Student: The target is interleukin-2 from grass carp, Ctenopharyngodon idella: MSALNWICALTLALVCSLSAQPVKRSIIAQDMFKTAFKGFKDGISAKCPKDTRLYSPDIQEDCLSSALKCTIAELKVLEVECNVTENDDFMMIYEGLNKEKWNTSSSSPRNCTCELYNQTHVKEFVENMERLVQLLYTRTQ

The starting nanobody, numbered sequentially, is: DVQLQESGGGLVQAGGSLRLSCAASGSIDDLLAVGWWRQAPGKEREFVARIRYSGIITLADSVKGRFTISIDSAENTLALQMNRLKPEDTAVYYCFALLYRRYWGQGTQVTVSS

Computed backbone of the complex, before any changes:
Amino acid sequence: MSALNWICALTLALVCSLSAQPVKRSIIAQDMFKTAFKGFKDGISAKCPKDTRLYSPDIQEDCLSSALKCTIAELKVLEVECNVTENDDFMMIYEGLNKEKWNTSSSSPRNCTCELYNQTHVKEFVENMERLVQLLYTRTQ
Amino acid sequence: DVQLQESGGGLVQAGGSLRLSCAASGSIDDLLAVGWWRQAPGKEREFVARIRYSGIITLADSVKGRFTISIDSAENTLALQMNRLKPEDTAVYYCFALLYRRYWGQGTQVTVSS
Repeated sequence: MSALNWICALTLALVCSLSAQPVKRSIIAQDMFKTAFKGFKDGISAKCPKDTRLYSPDIQEDCLSSALKCTIAELKVLEVECNVTENDDFMMIYEGLNKEKWNTSSSSPRNCTCELYNQTHVKEFVENMERLVQLLYTRTQ
Repeated sequence: DVQLQESGGGLVQAGGSLRLSCAASGSIDDLLAVGWWRQAPGKEREFVARIRYSGIITLADSVKGRFTISIDSAENTLALQMNRLKPEDTAVYYCFALLYRRYWGQGTQVTVSS
């Protein structure tokens, strides 16, 4: 029982050791968002109708989940109104927001209604979204 | 960083079909968008089809109803099924991927003869 059991134990340990991978979350790198926001902010107002208004969530710790959902929904409105479906910065922002597993938890969560946020022009909407993403990155670690 | 390799191009008669494939060096499921563009001689590169990470599929109007874009996650490949081909579909077809920026394959020639 000794030698065969030791061989099986050693091979099992070796397989477990080879299966152990470093914990690597492929977090959408914050640099991707930084680059995409810079490019998107500089040109977006010129692409949009002057009367485009978007609900722009402010940062409330107990409403982060609602704010993120509202921001994503308003990005779809922006996509159509500003005709930015082909814009790489838009695609990186929208798809990155949907792919990343954000920490939106709160000790006292609220369900905040998107339609109660202030409406803003597109540039301010994008700036508020950028601030939300920055906060979310500080929490995702 | 993302390397893309197209295959499946060739010569086909009008009305025929071709299937293009694109292999990616990393997992396709980790990309923010994947798709196809094409460039005919003397013309600018033009959009053909795209799948976004969210699952949204977009096709250029000129290919709707004729082309189908899909991902085979098991083979880690992007495909473009091209049916009812026309001479104006003649172009170099490029696979593209979006992550930190746009990444391009080398292209595969599709020629549709009358």

Tutor: All structures and binding effects here come from computation, not experiment.

Student: Is the Y53->W mutant worth synthesizing for tighter binding?

Tutor: Likely yes; it is predicted to bind better and becomes the working design. In CDR2, Y53 lies against target E95 and K99, with a backbone hydrogen bond to E95. Tryptophan gives up the E95 contacts but covers N98 and K99, while binder D29 gains a backbone hydrogen bond to K99.

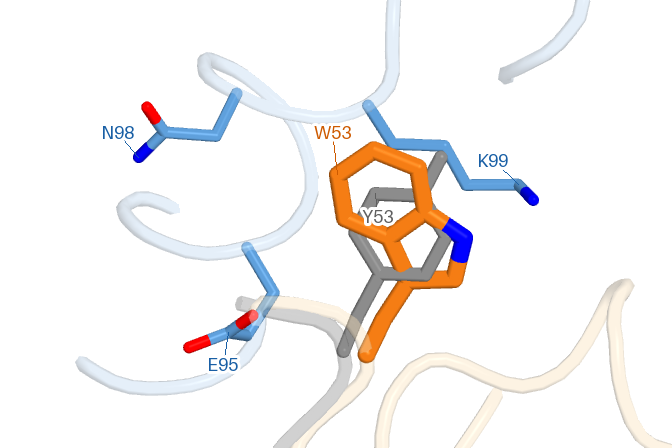
Y53->W near target E95, N98 and K99, with the old side chain gray, the new orange and target residues blue. In every panel, a dashed line is a polar contact in that particular model; the discussion ignores those that don't recur across predictions.

Student: Which binds more tightly, Y100->L + R102->M or the working design?

Tutor: The working design, by a wide predicted margin. In CDR3, Y100 touches target A29 and M32, and R102 forms a salt bridge with D88. The mutant cannot be placed reliably, and either the lost ring or the lost charge could be responsible.

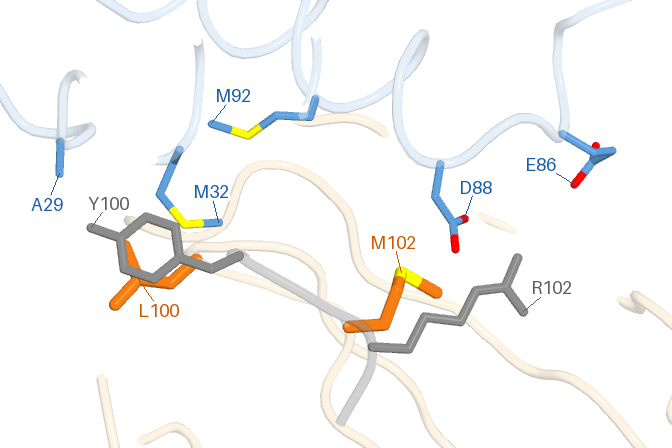
Y100->L + R102->M near target A29, M32, E86, D88 and M92.

Student: Would S54->R be a stronger or weaker candidate?

Tutor: Much weaker, the prediction suggests, with no dependable binding arrangement. S54 in CDR2 hydrogen-bonds to target E95, including through backbone. Arginine might seem suited to a glutamate, but is probably too bulky here.

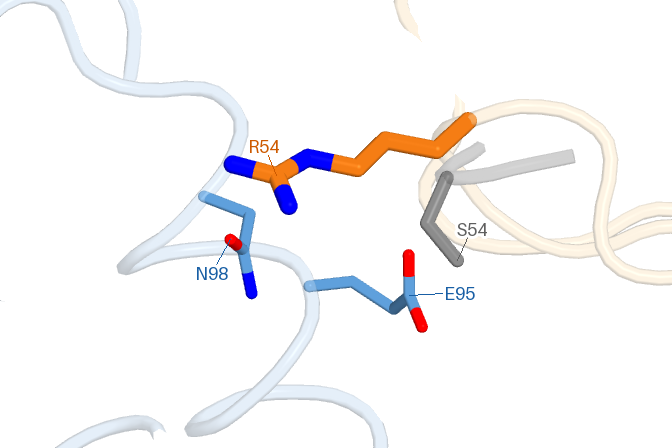
S54->R laid onto the earlier design's pose, near target E95 and N98.

Student: How does R50->L + S54->P alter the interaction?

Tutor: It is greatly diminished in the model, leaving the placement uncertain. R50 in CDR2 pairs with target E86 and rests against M91. Leucine lacks its charge, while proline lacks serine's hydroxyl and backbone NH. Their effects cannot be separated.

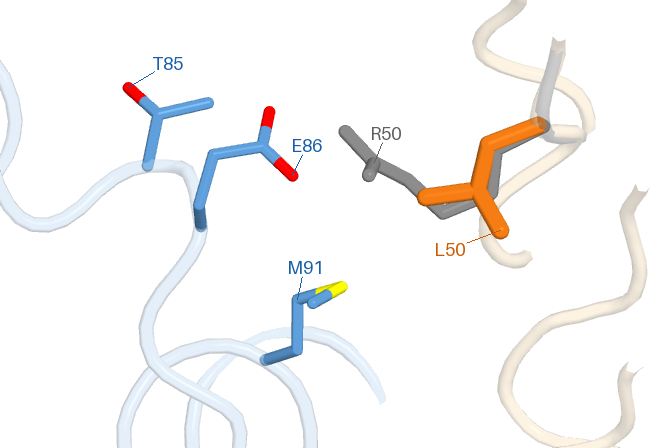
R50->L laid onto the earlier design's pose, near target T85, E86 and M91.

Student: Is R52->Y worth making?

Tutor: No, it is predicted to bind far worse and has no clear binding mode. R52 in CDR2 forms salt bridges with target E79 and E95 and leans against M91. A rigid, neutral ring cannot supply those charge pairs.

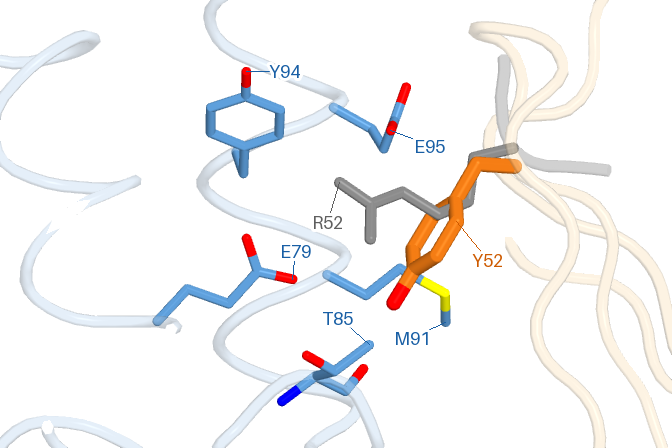
R52->Y near target E79, T85, M91, Y94 and E95.

Student: How does R52->Q compare with the working design?

Tutor: The working design is predicted to bind more tightly. Glutamine keeps contact with target M91 and hydrogen-bonds to E95, but both salt bridges disappear. A flexible polar chain apparently does part of arginine's job.

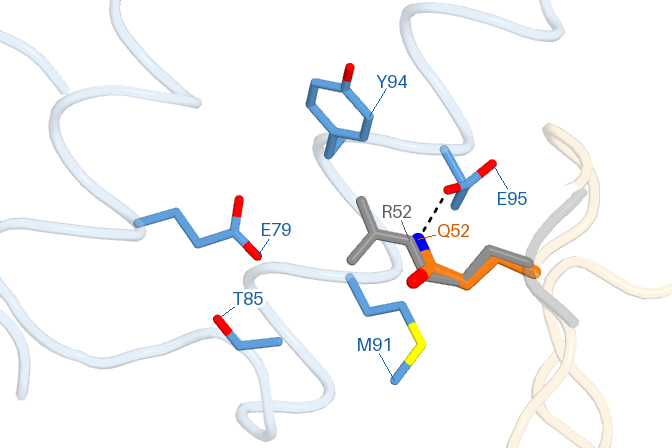
R52->Q near target E79, T85, M91, Y94 and E95.

Student: Would L98->M be stronger or weaker?

Tutor: Weaker, by prediction. L98 in CDR3 contacts target D88, M91 and M92, whereas methionine keeps only D88. Being hydrophobic seems insufficient unless the shape also fits the two target methionines.

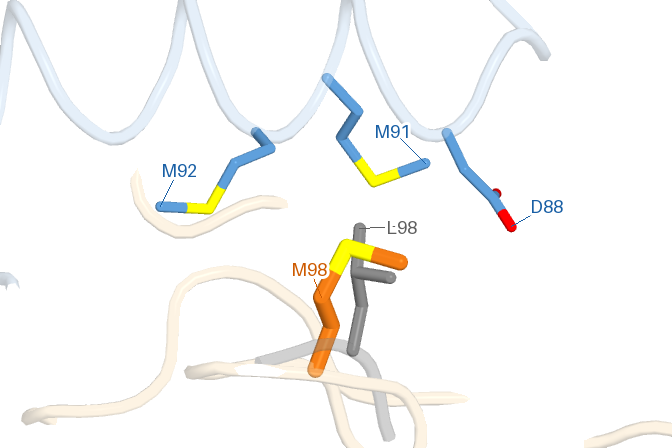
L98->M near target D88, M91 and M92.

Student: What does D30->E + L98->F do to the interaction?

Tutor: The modelled interaction is enhanced, and both substitutions enter the working design. In CDR1, D30 by now only grazes target K99; the longer glutamate makes a salt bridge and a backbone hydrogen bond with it. F98 retains leucine's three partners. Binder Y100 gains contact with target M92, while R52 loses M91. Neither substitution can take the credit alone.

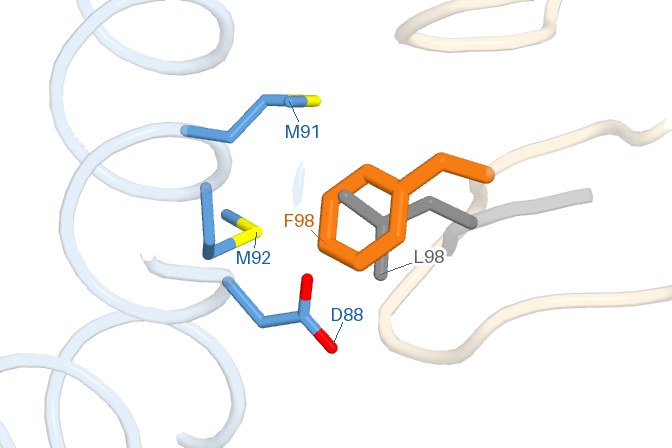
L98->F near target D88, M91 and M92.

Student: Is S54->T + Y100->F worth synthesizing?

Tutor: No, predicted binding is far worse, with no trustworthy placement. Threonine adds a methyl where S54 bonds to target E95. Phenylalanine removes the hydroxyl from Y100, which touches target I28, M32 and M92. Either small change could matter.

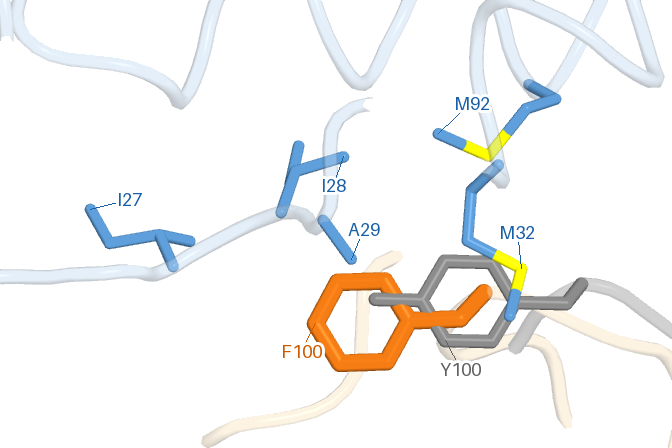
Y100->F near target I27, I28, A29, M32 and M92.

Student: Which binds more tightly, L32->P + A33->P or the working design?

Tutor: The working design is heavily favored in the prediction; the mutant finds no convincing fit. In CDR1, L32 sits against target M92 and E95, and A33 just brushes M91. Consecutive prolines may distort the loop as well as remove leucine's contacts.

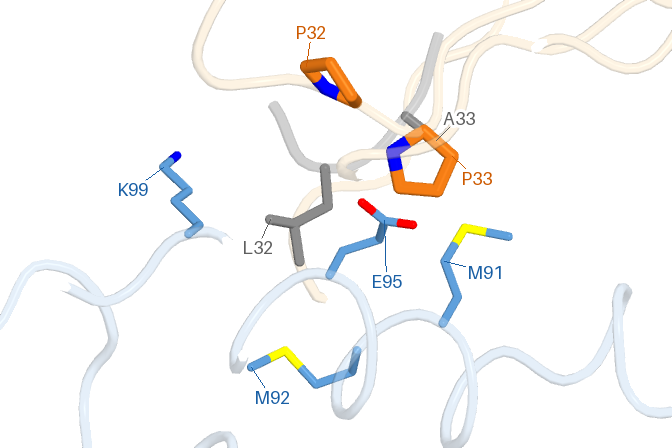
L32->P + A33->P laid onto the earlier design's pose, near target M91, M92, E95 and K99.

Student: Would R52->D + Y100->F be stronger or weaker?

Tutor: Far weaker, as modelled, and its position is unresolved. Aspartate puts negative charge where R52 pairs with target E79 and E95, so repulsion is plausible. Y100 also loses its hydroxyl, with an unknown share in the result.

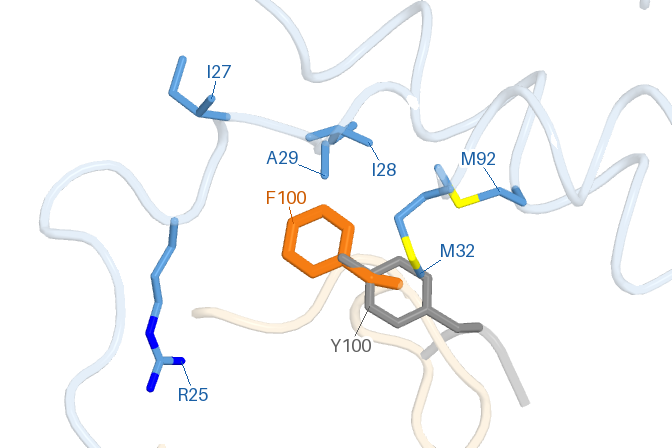
Y100->F near target R25, I27, I28, A29, M32 and M92.

Student: How does L32->Q + F98->L change the interaction?

Tutor: The computed interaction falls sharply, with no reliable arrangement. Binder L32 and F98 both touch target M92; one becomes polar, the other smaller. Earlier designs tolerate L98, which casts suspicion on glutamine without isolating it.

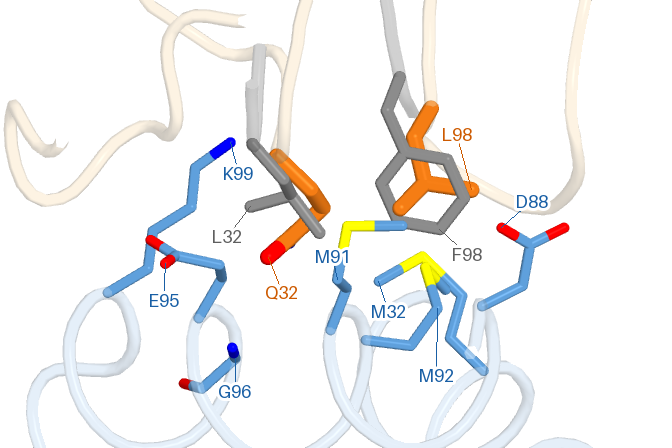
L32->Q + F98->L near target M32, D88, M91, M92, E95, G96 and K99.

Student: Is W53->F worth making?

Tutor: Likely yes; predicted binding improves, and it joins the working design. Phenylalanine keeps contact with target N98 and K99, plus the backbone hydrogen bond to E95 that W53 shows in the preceding design. Binder R52 regains M91. The smaller ring may let CDR2 settle better, though its own contacts don't explain the gain.

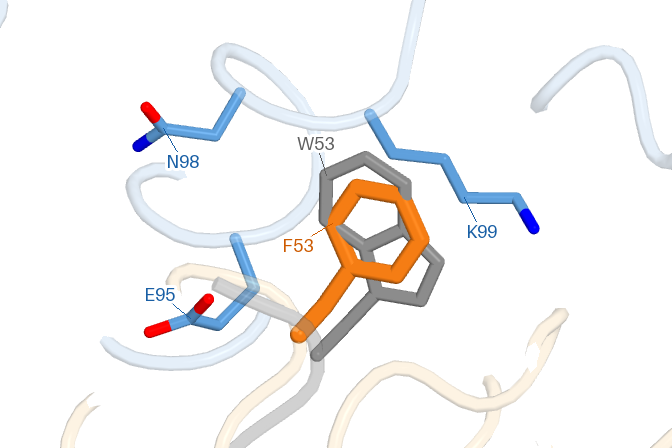
W53->F near target E95, N98 and K99.

Student: How does F98->Y compare with the working design?

Tutor: The working design is predicted to bind far more tightly. Tyrosine keeps target D88, M91 and M92, and adds a hydrogen bond to the D88 backbone. However, binder R52 loses M91 and Y100 loses M92. Accommodating the hydroxyl may disturb the surrounding packing.

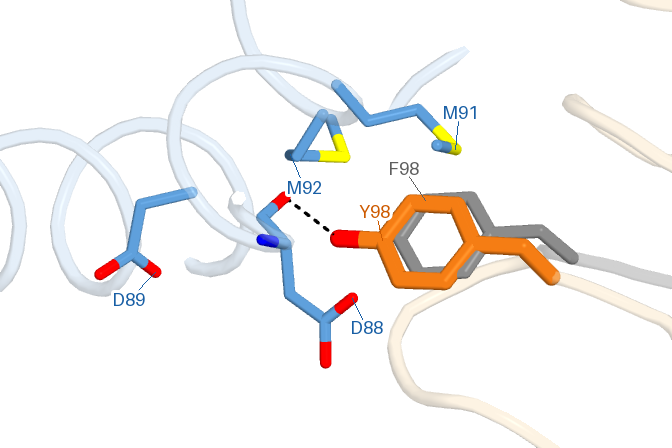
F98->Y near target D88, D89, M91 and M92.

Student: Would Y100->W be stronger or weaker?

Tutor: Weaker, the model suggests. Y100 spans target M32 and M92, while tryptophan touches only M32. The larger ring apparently fits this spot less well.

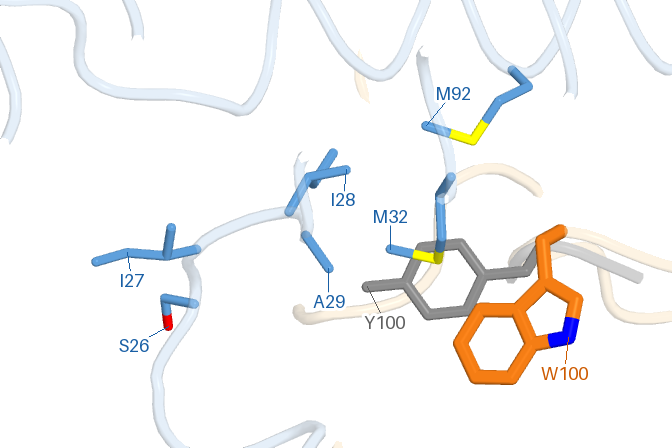
Y100->W near target S26, I27, I28, A29, M32 and M92.

Student: How does S54->T alone alter the interaction?

Tutor: It is predicted to be greatly diminished. Threonine touches target N98 but loses serine's hydrogen bonds to E95. Binder E30 loses both links to K99, and R52 loses M91, though D29 gains a backbone hydrogen bond to K99. The extra methyl seemingly shifts the interface. This could also explain the earlier S54->T + Y100->F result, so the effect of Y100->F alone remains unknown.

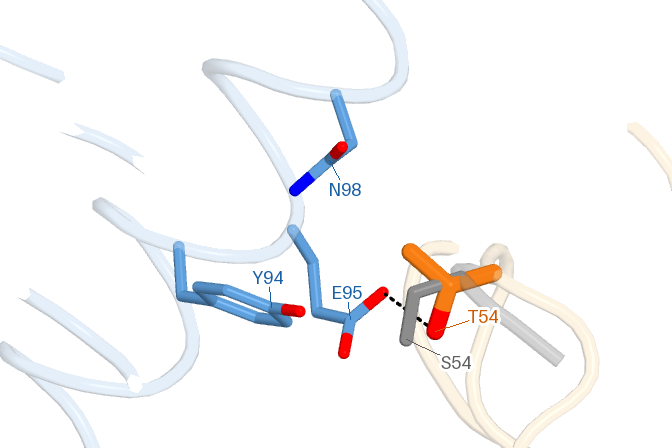
S54->T near target Y94, E95 and N98.

Student: Which design is best overall?

Tutor: The one carrying D30->E + Y53->F + L98->F. It is predicted to bind far better than the start, with moderate confidence in its interface: DVQLQESGGGLVQAGGSLRLSCAASGSIDELLAVGWWRQAPGKEREFVARIRFSGIITLADSVKGRFTISIDSAENTLALQMNRLKPEDTAVYYCFAFLYRRYWGQGTQVTVSS

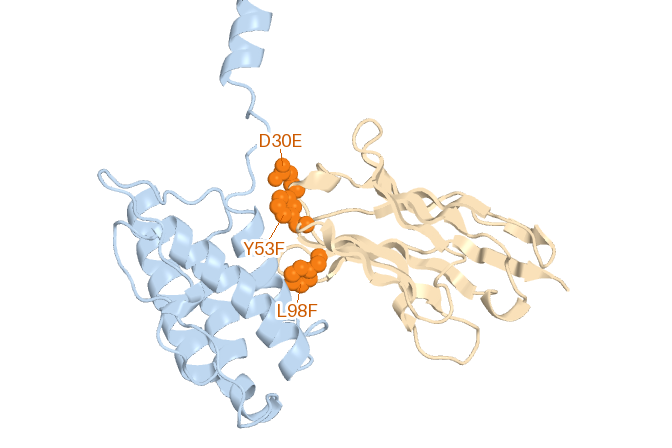
The whole final complex, with the target pale blue, the binder pale orange and side chains differing from the start as orange spheres.

Student: What does this target want from a binder?

Tutor: The predictions favor a hydrophobic center ringed by complementary charges. Binder L32, F98 and Y100 cover target M92, with F98 also reaching M91 and Y100 reaching M32. Phenylalanine at binder position 53 suits target N98 and K99, and a small serine at 54 bonds to E95.

Arginine is favored at binder position 52, facing target E79 and E95, despite nearby K76. Binder R50, R102 and E30 pair with target E86, D88 and K99 respectively, though none is varied alone.

The predictions discourage losing the positive charge at binder position 52, enlarging 54, placing methionine or tyrosine at 98, and using tryptophan at 100. Prolines in the contacting loops and a polar residue at 32 also look risky, although that evidence comes only from paired substitutions.